# Mutations in a nanobody designed against a plasmid stabilization protein

The target is a plasmid stabilization system protein from Sphingobacteriaceae: MSHPISVSKTALETFETIRNQIRERLGKKAVEDFERNTIKILTLIQQSPYMYKETELNPNIRKGLIKKVSSVFYEIKSDRIEVLFFWDNRQEPML

The starting binder is a nanobody (VHH): QVQLQESGGGLVQAGGSLRLSCAASGNTFSILVMGWYRQAPGKEREFVAGINVLGIADYADSVKGRFTISRDNAKNTVYLQMNSLKPEDTAVYYCAVGSGATITSRSDVDYWGQGTQVTVSS

The two are predicted to dock like this:
């Protein structure tokens, strides 16, 4: 079933950090691509929340992939899907 | 329980510009996506542009490169800068807000504005 998405403050902060890093390193076109792919993944998660497996270290948290660049971590709650944070896949894995 | 106040519509010559605004008030805690739809006479209401709290924007193909959407999260206000306007852009423009990831489908829109007329003369 489709649920509304909520976005945590941490998710806003981590997304902006990654977007700024992409802009600085790769320029405007790469930022536009990252933004488009992020929308695609959030839309897929909203349509099929269970399509991504739970993480091993945090069984309530699921990890979606935004191409090879970034990951989005989210939790399925009874009334919503909560986006917890974004992670730059070029950094050390967090989970 | 959300009120939407649109402004900025009007009459403009082809090639001109307009800037639309929509301020949301009331119980706005769950508004994630704000944007615009439009409806020309005899046509269905169609998606124009949307932007979420992350600053991720999406545009209809017909307006890409000419329209720019932006938002001010502190004011719960969305803006649509419309440049290089064409007679085909003539429509009532509706502010649209939703609590999901996008508002590209009309079923994803939770609240609609009353609309503001944009008329582009040739």
């Amino acid at each position: 079933m489709s649920h509304p998405i909520s976005v945590s403050k941490t998710a806003l902060e981590t997304f902006e950090t990654i977007r700024n890093q992409i802009r600085e390193r790769l320029g405007k076109k790469a930022v536009e691509d990252f933004e488009r792919n992020t929308i695609k993944i959030l839309t897929l998660i909203q349509q099929s929340p269970y399509m991504y497996k739970e993480t091993e270290l945090n069984p309530n948290i699921r990890k979606g992939l935004i191409k090879k660049v970034s990951s989005v971590f989210y939790e399925i709650k009874s009334d919503r899907i909560e986006v917890l944070f974004f992670w730059d896949n070029r950094q050390e894995p967090m989970l | 329980q959300v009120q939407l106040q649109e402004s900025g519509g009007g009459l403009v010559q082809a090639g001109g510009s307009l800037r639309l605004s929509c301020a949301a008030s009331g119980n706005t805690f769950s508004i994630l996506v704000m944007g615009w739809y439009r409806q020309a006479p005899g046509k269905e209401r169609e998606f124009v542009a949307g932007i979420n709290v992350l600053g991720i924007a999406d545009y209809a193909d017909s307006v890409k490169g000419r329209f720019t959407i932006s938002r001010d999260n502190a004011k719960n206000t969305v803006y649509l800068q419309m440049n290089s306007l064409k007679p085909e852009d003539t429509a009532v423009y509706y502010c649209a807000v939703g609590s999901g990831a996008t508002i590209t489908s009309r079923s994803d829109v939770d609240y609609w504005g009353q609309g503001t007329q944009v008329t582009v003369s040739s």

The site combines target helix residues, including Leu12, Phe15, Arg19, Glu35, Ile39, Leu42 and Gln46, with the strand residues Ile5, Ser6, Val7 and Phe86 and the loop residues Ser2, Pro4 and Arg80. Numbering is sequential along each chain and follows no antibody scheme. Mutations are always in the binder's loops, CDR1 to CDR3, and each variant is built on and compared with the best design so far. All structures and outcomes here are computed, and none is measured.

## Side chains across the three loops

Variant 1 combines Ile56→Trp in CDR2 with Ala101→Asn in CDR3. Ile56 rests against target Phe15 and Glu35, while Ala101 grazes target Thr43. With these mutations, the binder is predicted to hold the target far less firmly. No reliable bound arrangement emerges. Tryptophan may be too bulky to lie against the helices, but either mutation could be responsible.

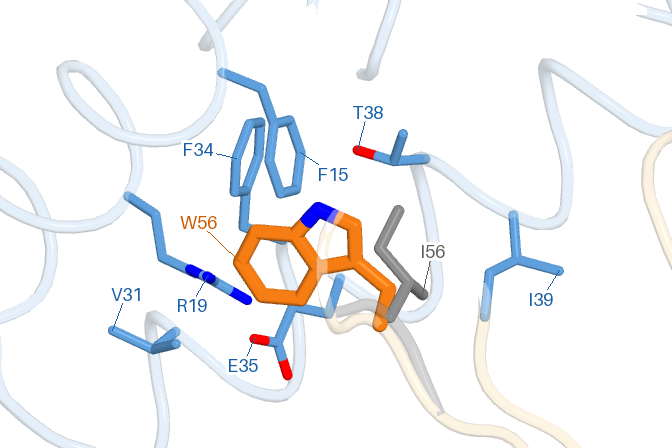
Ile56→Trp, laid onto the earlier design's pose near target Phe15 and Glu35, with the old side chain gray, the new one orange and target residues blue. Throughout, dashed lines are the polar contacts of just the one model drawn; the description keeps to bonds found in a majority of the models.

In variant 2, the binder is altered by Val53→Tyr, at a CDR2 residue that contacts target Val7. Its predicted grip is thereby loosened. The binder's placement becomes uncertain, suggesting that the space beside the target strand suits valine better than a large ring.

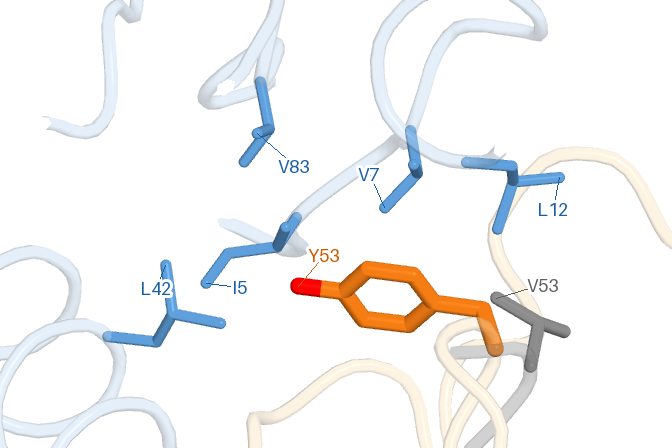
Val53→Tyr beside target Ile5, Val7 and Leu12.

Variant 3 pairs Leu32→Phe in CDR1 with Ile56→Glu. Leu32 lies against target Ile5, and Ile56 against target Phe15 and Glu35. The variant is modelled as a severely compromised binder, with no dependable pose. A carboxylate near target Glu35 could be repelled, although the larger ring at position 32 may also contribute.

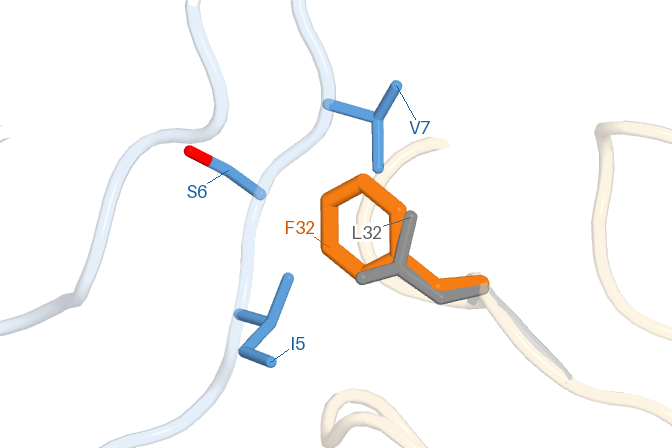
Leu32→Phe, laid onto the earlier design's pose near target Ile5, Ser6 and Val7.

Variant 4 carries Ser99→Met, at a CDR3 serine with no persistent target contact. Once it is introduced, the predicted interaction remains about the same, and the starting design is retained. Met99 makes a backbone hydrogen bond to target Gln46, a contact that does not use its side chain and brings no evident gain.

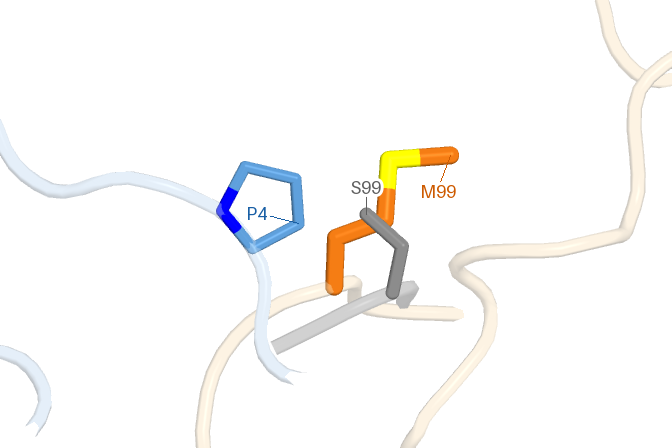
Ser99→Met beside target Pro4.

Variant 5 places Gly100→Thr in CDR3, where the glycine has no stable partner on the target. Predicted affinity increases, and the mutation is carried forward. Thr100 rests on target Gln46, while the binder's Ser99 gains a contact with target Pro4 and a backbone hydrogen bond to target Gln46. Threonine allows fewer backbone conformations than glycine, so it may steady the loop as well as add contact surface.

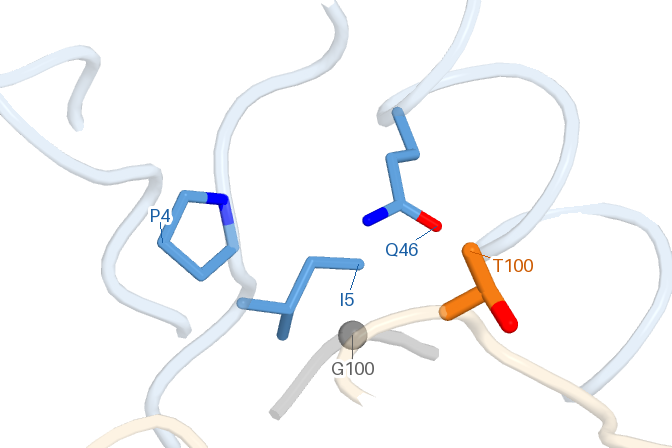
Gly100→Thr near target Pro4, Ile5 and Gln46.

Variant 6 introduces Phe29→Leu in CDR1, where the phenylalanine makes no lasting contact. With this mutation, the binder is expected to hold the target about as firmly as before. Leucine also fails to engage the target, which probably explains the neutral result, and it is not adopted here.

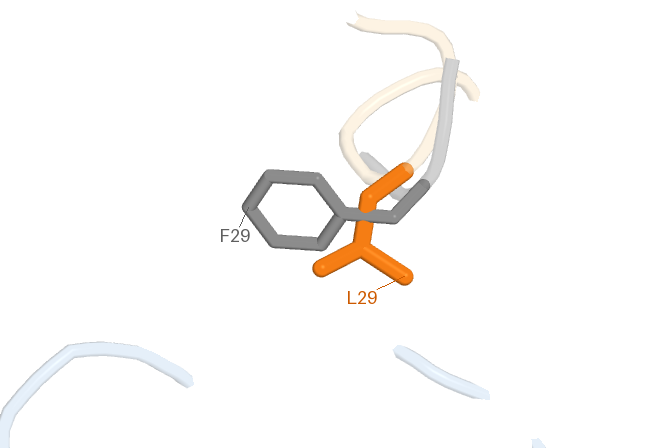
Phe29→Leu, with no target residue close enough to be drawn.

## CDR2 and CDR3 against the target helices

In variant 7, the binder is altered by Leu54→Tyr. Leu54, in CDR2, sits against target Phe15 and Phe86, and its backbone hydrogen-bonds to target Arg19. The modelled grip is greatly loosened, and no convincing complex forms. This hydrophobic pocket may have trouble accommodating tyrosine's length and hydroxyl group.

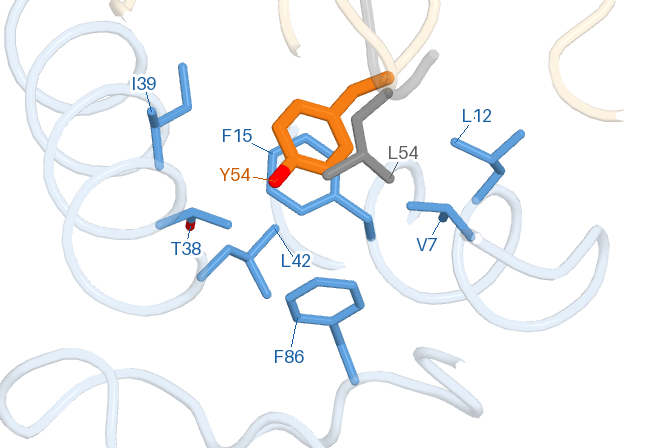
Leu54→Tyr among target Leu12, Phe15, Leu42 and Phe86.

Variant 8, Leu54→Asp, replaces the same leucine against target Phe15 and Phe86. It is predicted to be a much poorer binder, and its position on the target is unresolved. Aspartate is smaller than leucine, so the likely costs are lost hydrophobic contact and a charge in nonpolar surroundings.

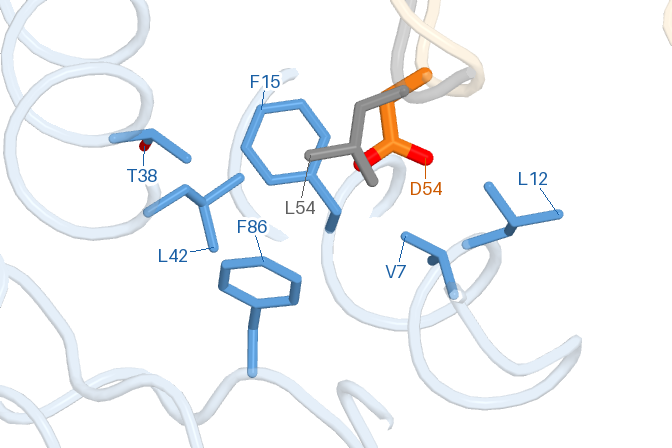
Leu54→Asp, laid onto the earlier design's pose among target Phe15, Leu42 and Phe86.

Variant 9 combines Thr100→Tyr and Ala101→Ser. Thr100 contacts target Gln46, while Ala101 now lies against target Leu42 and makes a backbone hydrogen bond to target Gln46. Once both mutations are introduced, the computed interaction weakens sharply, leaving no well-defined pose. Crowding by tyrosine or a hydroxyl beside target Leu42 could be responsible, but the effects are not separated.

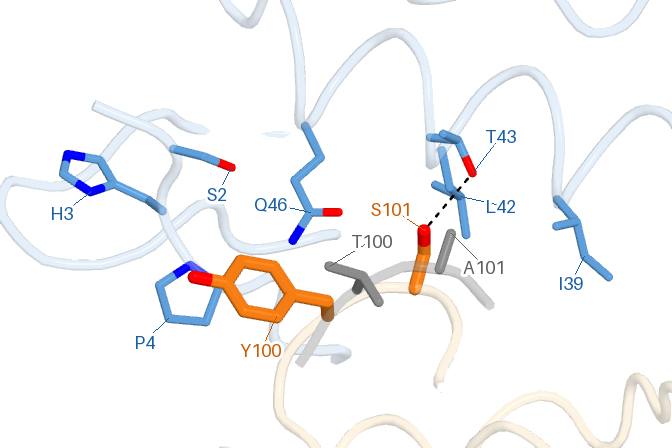
Thr100→Tyr and Ala101→Ser near target Pro4, Leu42 and Gln46.

Variant 10 makes the conservative mutation Val53→Ile at the contact with target Val7. Predicted affinity decreases relative to the best design so far. Ile53 touches the same residue, so the contacts do not explain the loss. Together with the tyrosine result, it hints at little room for anything larger than valine.

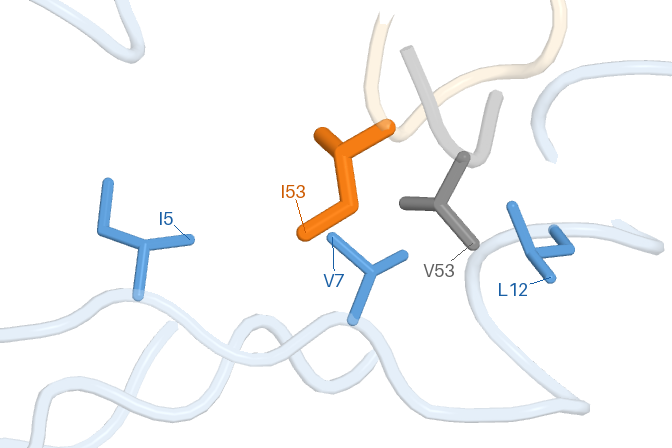
Val53→Ile beside target Ile5, Val7 and Leu12.

Variant 11 combines Leu54→Trp, Ser99→Ala and Ala101→Tyr. Leu54 occupies the pocket at target Phe15 and Phe86. Ser99 and Ala101 touch target Pro4 and Leu42, respectively, and both backbones bond to target Gln46. With these mutations, the binder is predicted to hold the target much less firmly and cannot be placed reliably. The large rings may overfill the interface, though no single mutation can be blamed.

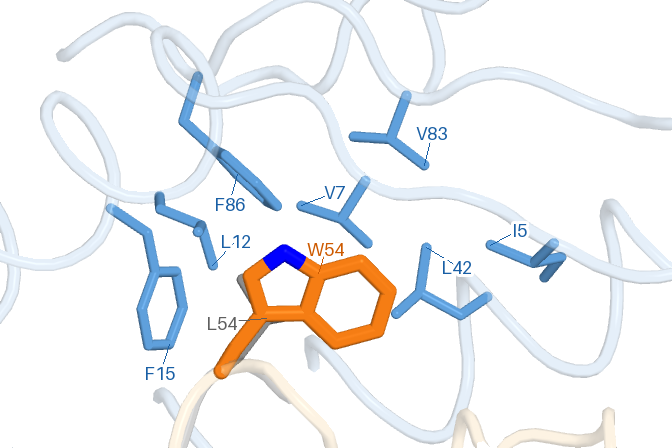
Leu54→Trp, laid onto the earlier design's pose among target Val7, Phe15 and Phe86.

In variant 12, the binder is altered by Leu32→Gly, Leu54→Thr and Gly55→Ala. Leu32 contacts target Ile5, Leu54 meets target Phe15 and Phe86, and Gly55 brushes target Arg19. The predicted grip becomes far looser, with no settled binding mode. Shortening both leucines plausibly removes needed hydrophobic surface, and alanine may also strain the CDR2 turn.

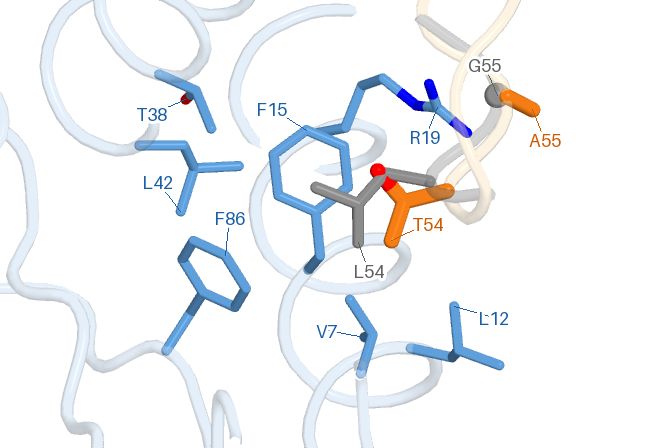
Leu54→Thr and Gly55→Ala, laid onto the earlier design's pose near target Phe15, Arg19 and Phe86.

Variant 13 pairs Leu54→Tyr with Gly55→Arg, replacing the pocket leucine and the glycine beside target Arg19. It is modelled as a badly compromised binder of uncertain orientation. Tyrosine alone already causes a large loss, and the arginine, which could be repelled by target Arg19, does not rescue it.

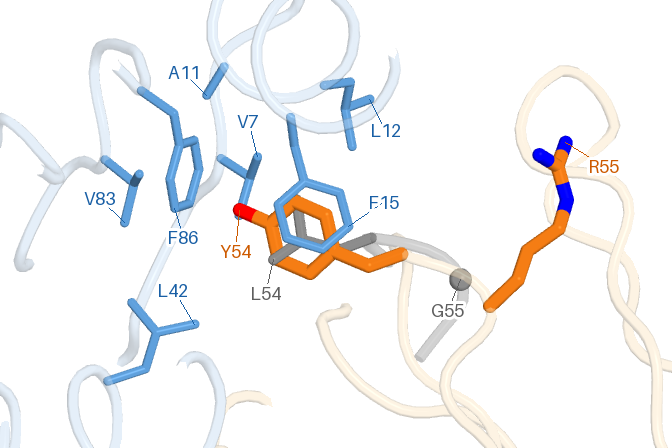
Leu54→Tyr and Gly55→Arg with target Leu12, Phe15 and Phe86.

Variant 14 carries Thr102→Asp, at a CDR3 residue that only skims target Ile39. Once it is introduced, the predicted interaction persists essentially unaltered, and the best design so far stands. Asp102 has no consistent target contact, so its charge probably stays in water at little cost.

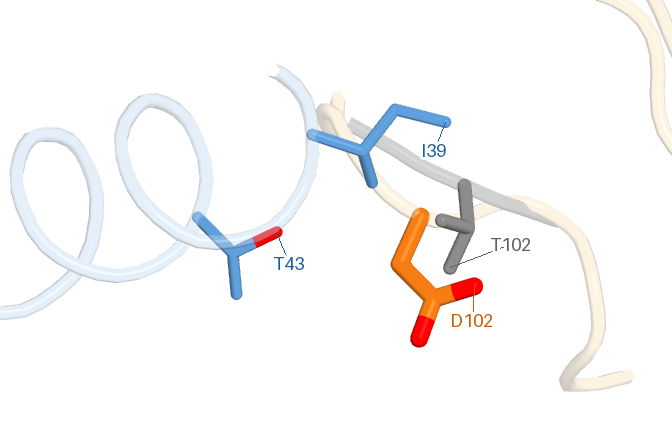
Thr102→Asp near target Ile39 and Thr43.

## The hydrophobic pocket and its rim

Variant 15 combines Phe29→Leu, Asn52→Leu and Ser99→Arg, one in each loop. Phe29 has no regular partner, Asn52 lightly touches target Ile39, and Ser99 contacts target Pro4 and bonds through its backbone to target Gln46. Predicted affinity increases greatly, and all three mutations are carried forward.

Leu29 now lies against target Ser6 and Arg80, and Leu52 brushes target Ile39 and Leu42. Arg99 keeps the backbone bond but loses the contact with target Pro4. The backbone bond to target Arg19 passes from the binder's Leu54 to Gly55. Because Phe29→Leu alone is neutral, the gain appears to need at least one of the other mutations. A nonpolar residue at position 52 may suit the hydrophobic helix face and slightly reseat the binder.

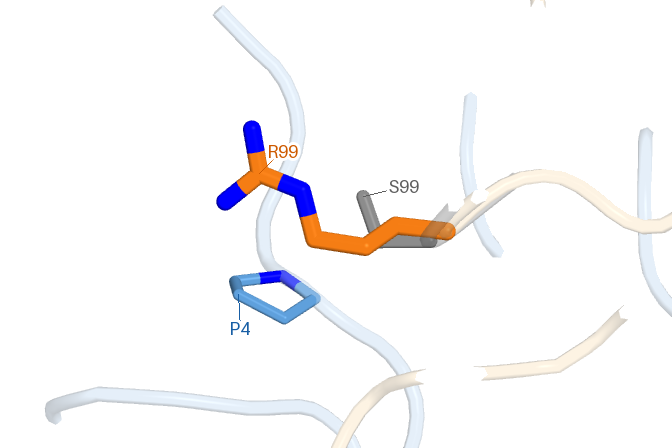
Ser99→Arg beside target Pro4.

Variant 16 pairs Leu32→Ile with Leu54→Phe. Leu32 touches target Ile5, and Leu54 now contacts target Leu12, Phe15 and Phe86. With these mutations, the binder is expected to hold the target less firmly.

Ile32 keeps its partner, and Phe54 additionally reaches target Val7, Ala11 and Leu42 and takes over the backbone bond to target Arg19 from Gly55. The binder's Val53, Arg99 and Ala101 also gain contacts, while Ser30 loses target Pro4. Touching more of the target need not mean fitting it better. The ring may crowd the pocket, although isoleucine could share the blame.

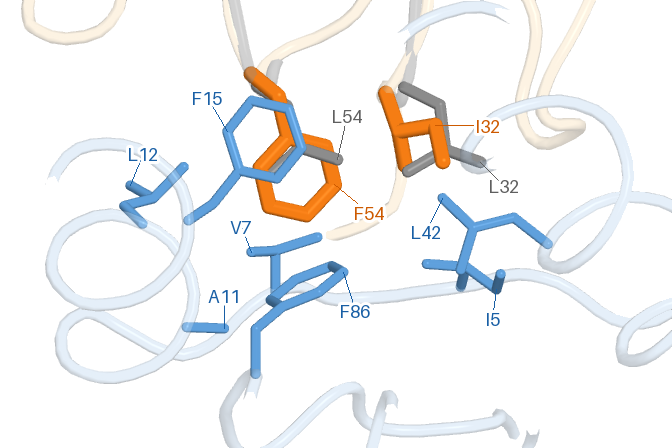
Leu54→Phe and Leu32→Ile with target Ile5, Val7, Phe15 and Phe86.

In variant 17, the binder is altered by Ser30→Ile, Val53→Ile and Leu54→Ile. Ser30 of CDR1 contacts target Pro4, Val53 meets target Val7, and Leu54 fills the pocket. The computed grip is loosened. Ile30 and Ile53 keep those partners, but Ile54 trades target Phe86 for Val7, and Leu29 loses target Ser6 and Arg80. Val53→Ile is unfavorable alone in variant 10, and altered branching at position 54 may add to the cost.

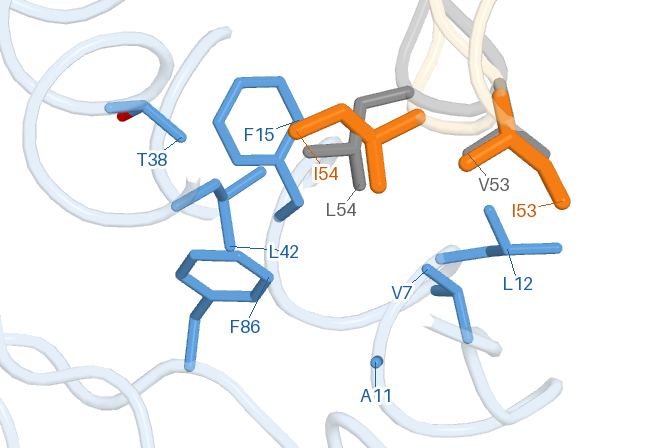
Leu54→Ile and Val53→Ile near target Val7, Leu12, Phe15 and Phe86.

## CDR3 near target Gln46 and Ile39

Variant 18 combines Thr100→Gly with Asp108→Gly. Thr100 by now only grazes target Gln46, and Asp108 has no sustained target contact. The variant is predicted to be a poorer binder. Contacts are essentially unchanged and do not explain this. Greater loop flexibility would fit variant 5, though either glycine could contribute.

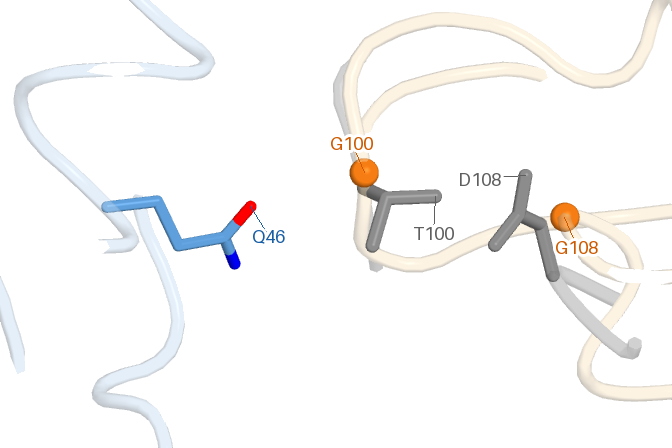
Thr100→Gly and Asp108→Gly with target Gln46.

Variant 19 pairs Thr102→Asp with Thr104→Arg. Thr102 skims target Ile39, and Thr104 has no fixed partner on the target. Once both mutations are introduced, the predicted interaction strengthens, and both are kept.

Neither new residue steadily touches the target. Instead, the binder's Ile103 settles against target Ile39, and Ser30 hydrogen-bonds to the backbone of target Ile5. The benefit therefore seems indirect, perhaps through the shape of CDR3. Thr102→Asp is neutral in an earlier background, but Thr104→Arg is never tested alone, so the credit stays with the pair.

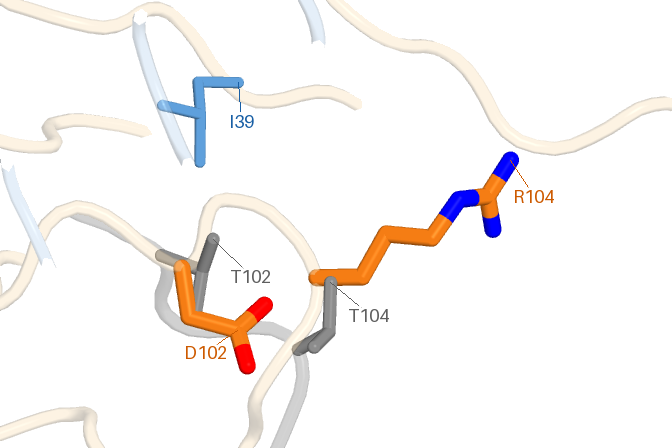
Thr102→Asp and Thr104→Arg with target Ile39.

## The interface as a whole

The best design overall is variant 19, which is predicted to bind far better than the start and has a confidently modelled interface. It carries Phe29→Leu, Asn52→Leu, Ser99→Arg, Gly100→Thr, Thr102→Asp and Thr104→Arg.

Its sequence is: QVQLQESGGGLVQAGGSLRLSCAASGNTLSILVMGWYRQAPGKEREFVAGILVLGIADYADSVKGRFTISRDNAKNTVYLQMNSLKPEDTAVYYCAVGRTADIRSRSDVDYWGQGTQVTVSS

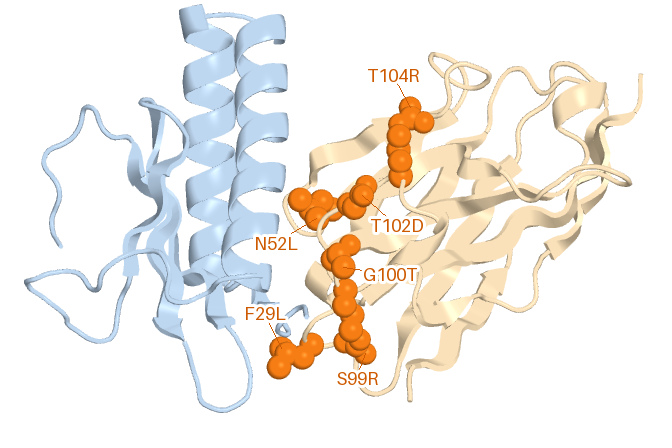
The final complex, with the target pale blue, the binder pale orange and side chains that differ from the start as orange spheres.

The predictions favor a binder with a closely fitted aliphatic center: Leu54 against target Phe15 and Phe86, Val53 on target Val7, Leu32 on target Ile5, and Ile56 across target Phe15, Glu35, Thr38 and Ile39. The evidence is clearest for Leu54 and Val53, since positions 32 and 56 change only in combinations. Hydrogen bonds involving backbone atoms surround this center, linking Gly55 to target Arg19, Arg99 to target Gln46, and Ser30 to target Ile5.

The predicted gains come from the rim. They favor threonine over glycine at binder position 100, leucines at 29 and 52 together with Arg99, and Asp102 with Arg104 on either side of Ile103, which rests on target Ile39. The predictions disfavor enlarging Val53 and putting a charge or tyrosine at position 54. Less certainly, they also argue against other rings or β-branched residues at 54, bulk or negative charge at 56, replacing Gly55 or Ala101, and adding glycines to CDR3.